Q: The target is the Imm30 family immunity protein from Methylorubrum podarium: MSGADRSAWDALRHEVERGGARPHVIDTLIGRLPDRRDAGATAALLSLLSDRAPYDEGMFSILHAAEAADDATYVAGLLESVETLTTAAPRWASIVLMRVLNHEGSRDALVRQVRAAPVAVKEAVRSLAERIDAASPEFRNRTAPVILAAG

The starting nanobody, numbered sequentially along its chain, is: EVQLVESGGGLVEAGGSLRLSCVASGLTSTIKAMAWFRQVPGQEREFVSHISKDGDSTYYADSVKGRFTISRDNAKNAMYLQMNELKPDDTAVYYCAAALDDDGITVPVEFFSFWGQGTQVTVSS

Structure prediction before any mutation:
Amino acid sequence: MSGADRSAWDALRHEVERGGARPHVIDTLIGRLPDRRDAGATAALLSLLSDRAPYDEGMFSILHAAEAADDATYVAGLLESVETLTTAAPRWASIVLMRVLNHEGSRDALVRQVRAAPVAVKEAVRSLAERIDAASPEFRNRTAPVILAAG
Amino acid sequence: EVQLVESGGGLVEAGGSLRLSCVASGLTSTIKAMAWFRQVPGQEREFVSHISKDGDSTYYADSVKGRFTISRDNAKNAMYLQMNELKPDDTAVYYCAAALDDDGITVPVEFFSFWGQGTQVTVSS
């Protein structure tokens, strides 16, 4: 990763953590990121989500940028970040998972990949899916396959 | 930014009816779905009903199906809840909520970005 790339990522992180997490600023800074759609870039974007951010619009901008990857790549990035995300930003963790569950392609990718995931990752996914299931039984037909796959 | 204001709450006898209104203002074009939740003191907010932006997808909690009807008037940026055959168990503060993104059924409280101040509905026996 080049020095210019590190600077773009640092600027985005700074705005989210210290700069007020303003949506128009976040949009601008996302546009400066290198056009990389790998699991690491996805995980880095998801790690910026914050329950303390004052504007959901900015958080959705970050989330949409992460979701630009294909389903398999996006899910891989999510699984790399899910343990940290559920602890640091439980509301956004729930939103992220609900969005994965709502789309067949990403839901199927999650089912496939979580089966092979480390125990700690499985536990994080299962716990989050069970919380969604308990709070919103309407999701049960979508959470059940994931809960089963996470064993 | 979106602001939501509820109205229409009040005291009503069991078996009666009320109509709640929620008017949205601000950046309302960003709203993709709206919902009603209710809360009894000491309990978590309970989902009541939701409606998509276009009004073509509605969903109801089992406890209110057949008695409550949700509707939208996009020209007025308003959402309504017609509550019929009210029971004492319907007593709660009712909250209007709005979601910025439409990704299917949006029932959990976490998905909603904006909330009204609430309106009290009290059903006497």

A: The structures and binding effects that follow are computed, so experiments might show something different.

Q: The first trial puts D101S, F111W and S113G into the binder's CDR3. What happens?

A: The trio is predicted to impair binding severely. In the starting template, D101 forms a salt bridge with the target's R99 and rests on its F60, F111 lies against the target's I95 and M98, and S113 hydrogen-bonds to its D56. The mutations remove a charge, enlarge a ring and delete a hydroxyl. The variant cannot be placed reliably, so its contacts are unknown and no one mutation can be blamed.

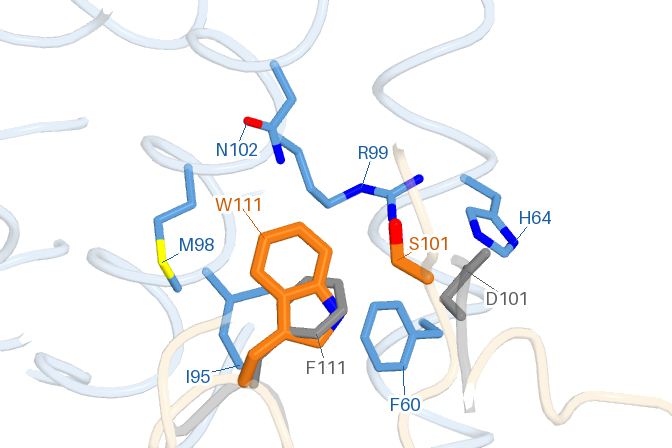
F111W and D101S near the target's F60, I95, M98 and R99, with old side chains in gray, new ones in orange and target residues in blue. Throughout, dashed lines are the polar contacts of just the one model drawn; a bond that most other predictions lack is treated as absent in the text.

Q: What about S113R alone?

A: It is predicted to destabilize the complex. Arginine might seem a natural partner for the target's acidic D56, but no dependable binding arrangement emerges. Its long side chain may not fit where serine makes a short-range hydrogen bond.

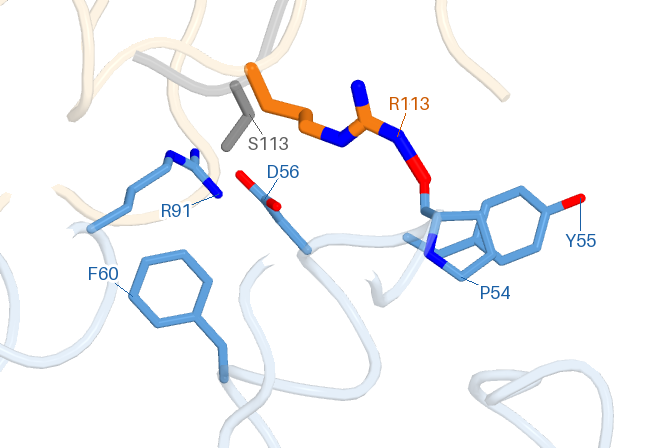
S113R with the target's Y55, D56, F60 and R91.

Q: How do E110G and F112M fare, also in CDR3?

A: Predicted binding is impaired. E110 lies against the target's R91 and S94, with a backbone hydrogen bond to R91, while F112 only grazes R91. Glycine removes the acidic side chain and may loosen the loop, though the variant's position is too uncertain to confirm that.

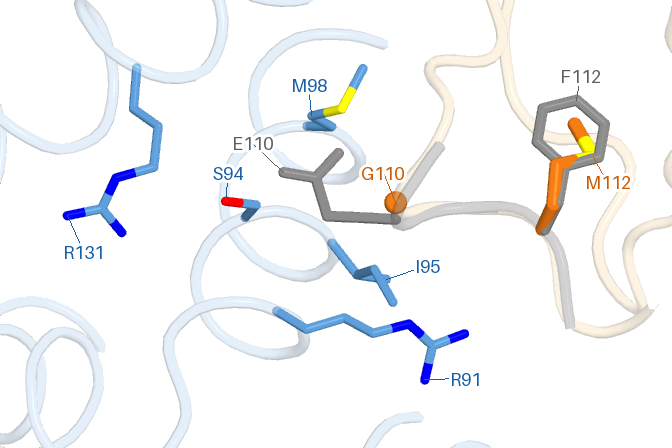
E110G and F112M near the target's R91, S94 and I95.

Q: And P108T, F111V and S113Y together?

A: They are predicted to destabilize the complex greatly. The template's P108 sits on the target's M98 and S136, and F111 shares M98. Losing proline's rigidity, shrinking F111 or putting a ring beside the target's D56 could each matter, and no trustworthy structure separates them.

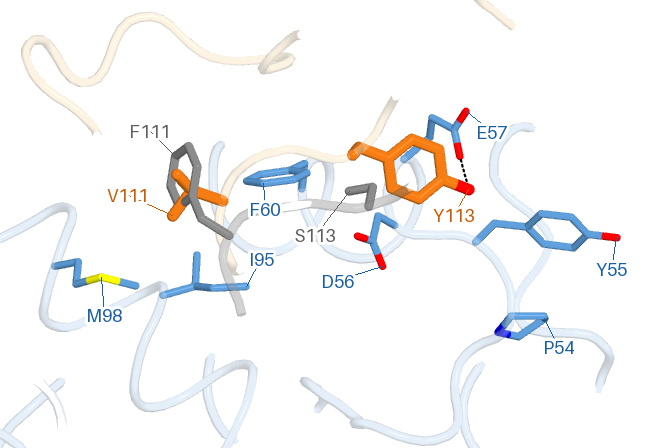
S113Y and F111V with the target's D56, F60, I95 and M98.

Q: What comes of D101E, D103V and E110R?

A: This set is predicted to impair binding, and leaves the docking unresolved. The binder's D103, in CDR3, normally forms a salt bridge with the target's R99 and hydrogen-bonds to its N102 and H103. Valine has no polar side chain to offer there, and R110 would bring positive charge toward the target's R91.

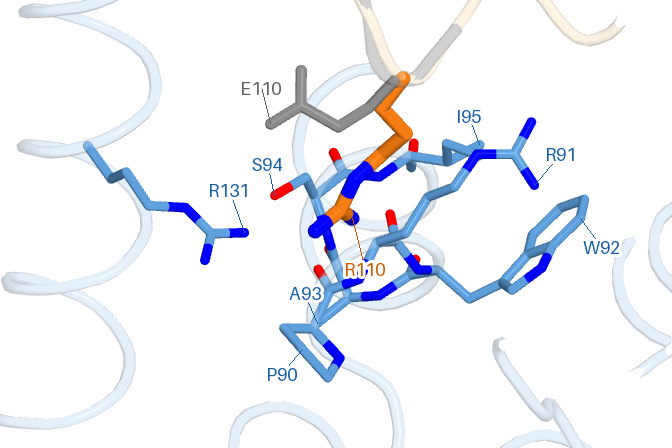
E110R near the target's R91, S94 and R131, with the variant laid onto the template's pose.

Q: Suppose I105V is paired with S113Y?

A: A large destabilization is predicted, with no clear placement. I105, in CDR3, only brushes the target's F139, and valine is a modest trim. Swapping the serine that bonds to the target's D56 for tyrosine seems the likelier cause, though this trial does not isolate it.

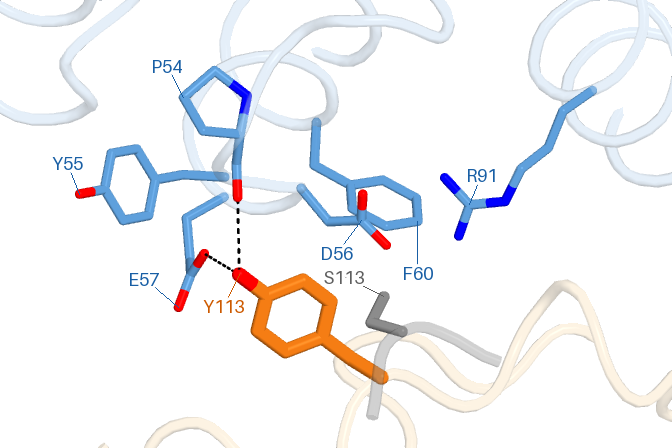
S113Y beside the target's Y55, D56, E57 and F60.

Q: How does S113Q do by itself?

A: It is predicted to impair binding sharply. Glutamine can donate a hydrogen bond, yet the model finds no convincing complex. Polarity alone is apparently insufficient beside the target's D56, and serine's short reach may matter too.

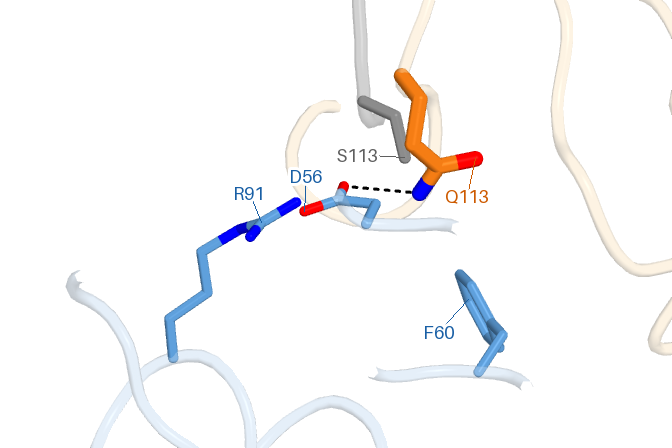
S113Q with the target's D56, F60 and R91.

Q: And E110R on its own?

A: The complex is predicted to be strongly destabilized. Repulsion from the target's R91 is a reasonable inference, though there is no reliable structure to check. The predicted loss is larger than when D101E and D103V accompanied it, and the contacts do not explain why.

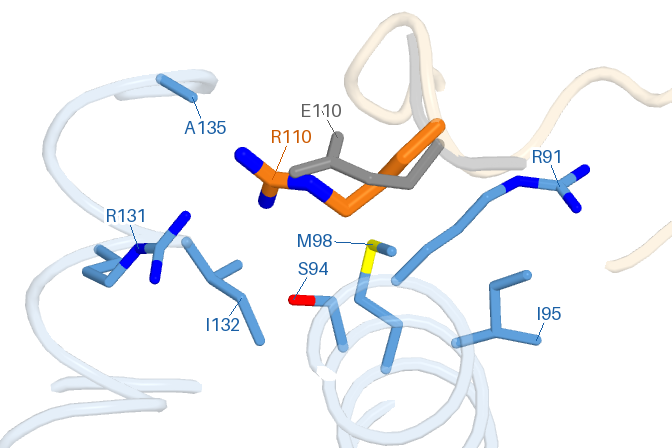
E110R among the target's R91, S94, M98 and R131.

Q: What do L100I, P108E and F114R do in CDR3?

A: They are predicted to impair binding heavily, leaving the nanobody's position uncertain. L100 rests on the target's D56, E57 and F60, and F114 just reaches E57. Isoleucine is a conservative swap, whereas E108 would put a charge against the target's nonpolar M98 and R114 replaces an aromatic ring. Their separate effects are unknown.

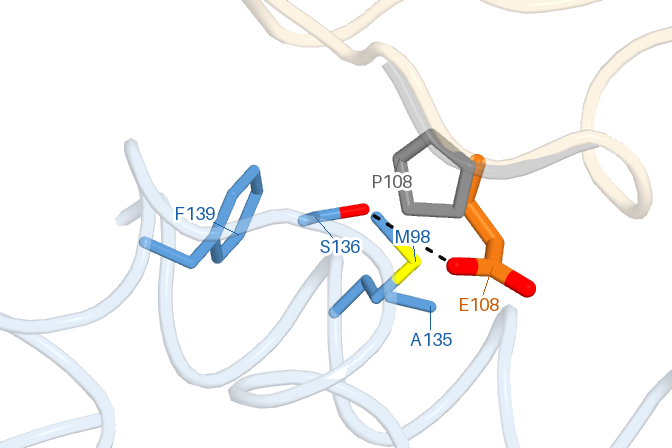
P108E with the target's M98, A135, S136 and F139.

Q: What about D101F with F111R?

A: The prediction is a severely destabilized complex with no settled geometry. F101 cannot keep the salt bridge to the target's R99, and R111 would bring charge to its hydrophobic I95 and M98. Both plausibly mismatch their surroundings.

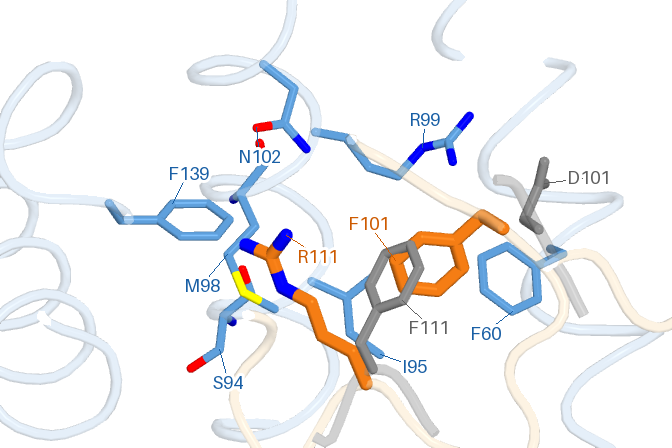
F111R and D101F near the target's F60, I95, M98 and R99, with the variant laid onto the template's pose.

Q: How does S113F fare?

A: It is predicted to impair binding greatly, again without a credible placement. Phenylalanine adds bulk and cannot hydrogen-bond to the target's D56 through its side chain. Together with the arginine and glutamine results, this suggests the site prefers something small and polar.

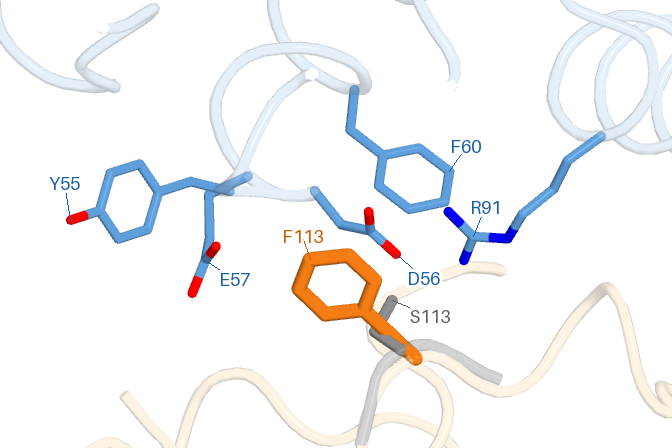
S113F near the target's Y55, D56 and F60, with the variant laid onto the template's pose.

Q: What happens with L100I, V107F and P108F?

A: These CDR3 mutations are predicted to improve binding, and the variant becomes the template. I100 keeps leucine's contacts. Position 107 moves from the target's S136 and E138 to its F139, while F108 keeps M98 and trades S136 for S94, I132 and A135.

Nearby, the binder's I105 gains the target's M98 and N102, F111 leaves M98 and meets F60, and E110 stops resting on S94. The new rings probably cover the hydrophobic surface more fully, although no mutation is tested separately.

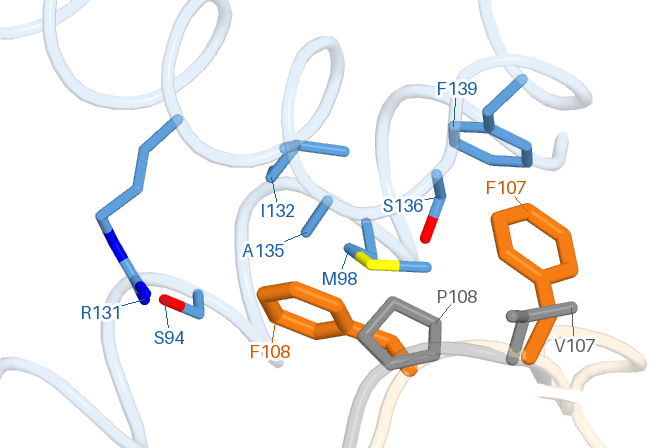
P108F and V107F with the target's M98, I132, A135 and F139.

Q: On that template, what do D103K and F111V do?

A: The pair is predicted to stabilize the complex and is carried forward. K103 keeps the backbone hydrogen bond to the target's N102, but loses the bonds to H103 and the salt bridge, placing like charge near R99. The binder's D102 now forms a salt bridge with R99, which may compensate, and takes over from D101 in hydrogen-bonding to the target's H64.

V111 contacts the target's M98 instead of F60, and Y59 in the binder's CDR2 gains a hydrogen bond to the target's E138. F111V also appeared in an unfavorable set earlier, so its value may depend on its neighbors.

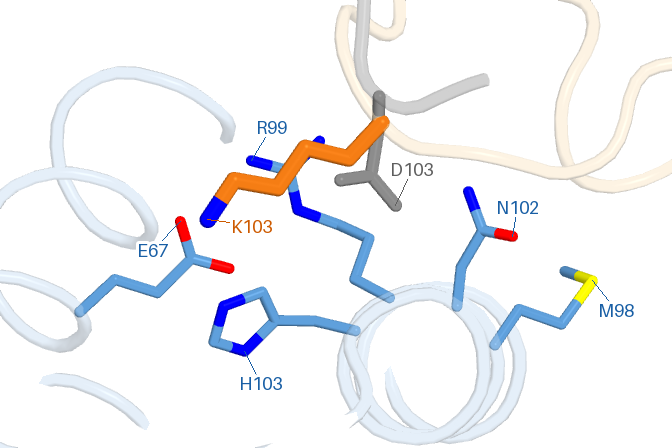
D103K with the target's E67, R99, N102 and H103.

Q: What about D101E and G104L?

A: They are predicted to destabilize the complex considerably, so the template stays. E101 retains the contact with the target's F60 and the salt bridge to R99. In CDR3, G104 only skims the target's N102, whereas L104 presses on R99. The binder's D102 loses its bonds to the target's R99 and H64, and K103's charge is no longer close to R99. Leucine may crowd a turn that needs glycine's flexibility, but the longer glutamate could also contribute.

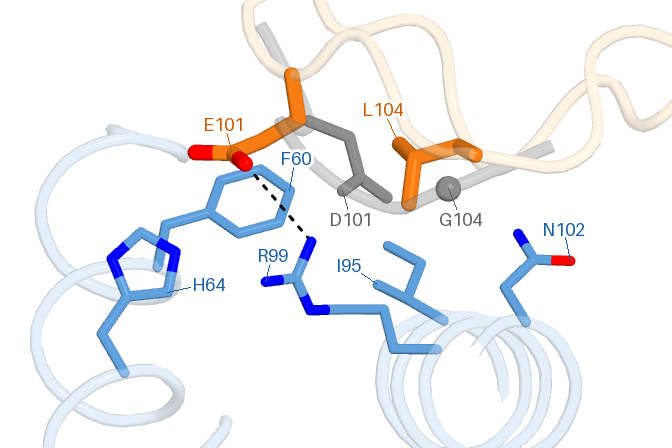
D101E and G104L near the target's F60, H64, R99 and N102.

Q: How does T106Y do?

A: A large improvement in binding is predicted, and it joins the template. Neither threonine nor tyrosine at this CDR3 position contacts the target consistently. Elsewhere, G104 gains a backbone hydrogen bond to the target's N102, and E110 gains a hydrogen bond to its S94 and contact with its M98. The binder's Y59 and D102 lose their hydrogen bonds to the target's E138 and H64. Tyrosine may act indirectly by shaping the loop, though the contacts do not establish that.

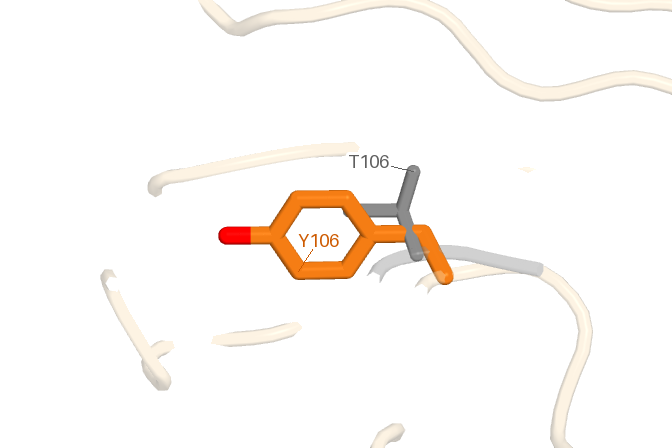
T106Y, with no target residue close enough to be drawn.

Q: And D102I?

A: It is predicted to impair binding and is not kept. The binder's D102, in CDR3, has a salt bridge to the target's R99, which isoleucine hardly reaches. D101 rests less against R99 but gains hydrogen bonds to it and to the target's H64, and K103 pairs with the target's E67. Meanwhile, G104 loses its bond to the target's N102 and I105 leaves its F139. The new bonds apparently do not make up for the losses.

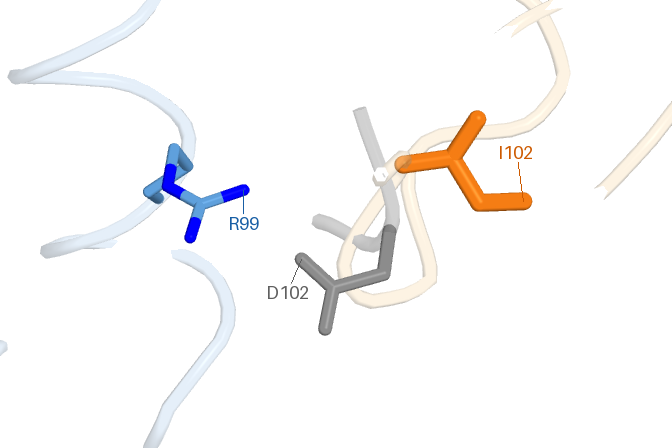
D102I beside the target's R99.

Q: Which design comes out best overall?

A: The one carrying L100I, D103K, T106Y, V107F, P108F and F111V. It is predicted to bind far better than the start, with a confidently modelled interface. Its sequence is: EVQLVESGGGLVEAGGSLRLSCVASGLTSTIKAMAWFRQVPGQEREFVSHISKDGDSTYYADSVKGRFTISRDNAKNAMYLQMNELKPDDTAVYYCAAAIDDKGIYFFVEVFSFWGQGTQVTVSS

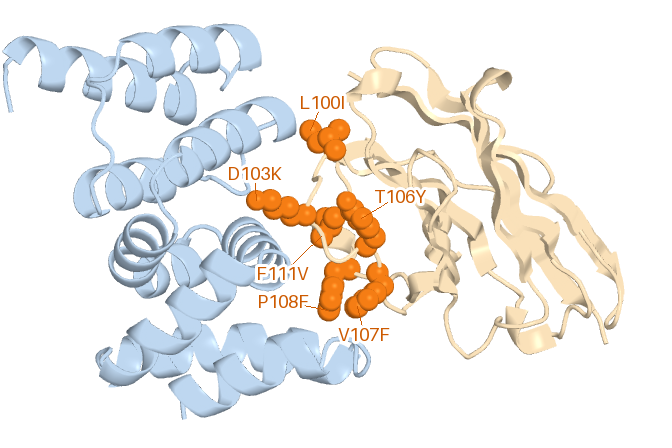
The whole final complex, with the target in pale blue, the binder in pale orange and side chains that differ from the start as orange spheres.

Q: What does this target want from a binder?

A: The predictions favor a CDR3 that combines hydrophobic coverage with well-placed polar anchors. The binder's I105, F107, F108 and V111 cover the target's M98, I132, A135 and F139, while I100 lies against its D56, E57 and F60. Acidic D101 and D102 pair with the target's R99, and acidic E110 engages its R91, S94 and R131. Small, polar S113 bonds to the target's D56, the backbone at K103 and G104 holds its N102, and tyrosine is favored at binder position 106 despite making no steady contact.

The predictions argue against larger side chains at binder position 113, arginine at 110 and trading the acid at 102 for a hydrophobic residue. Charge at 108 or 111 and bulk at 104 also look unfavorable, though they appear only alongside other mutations.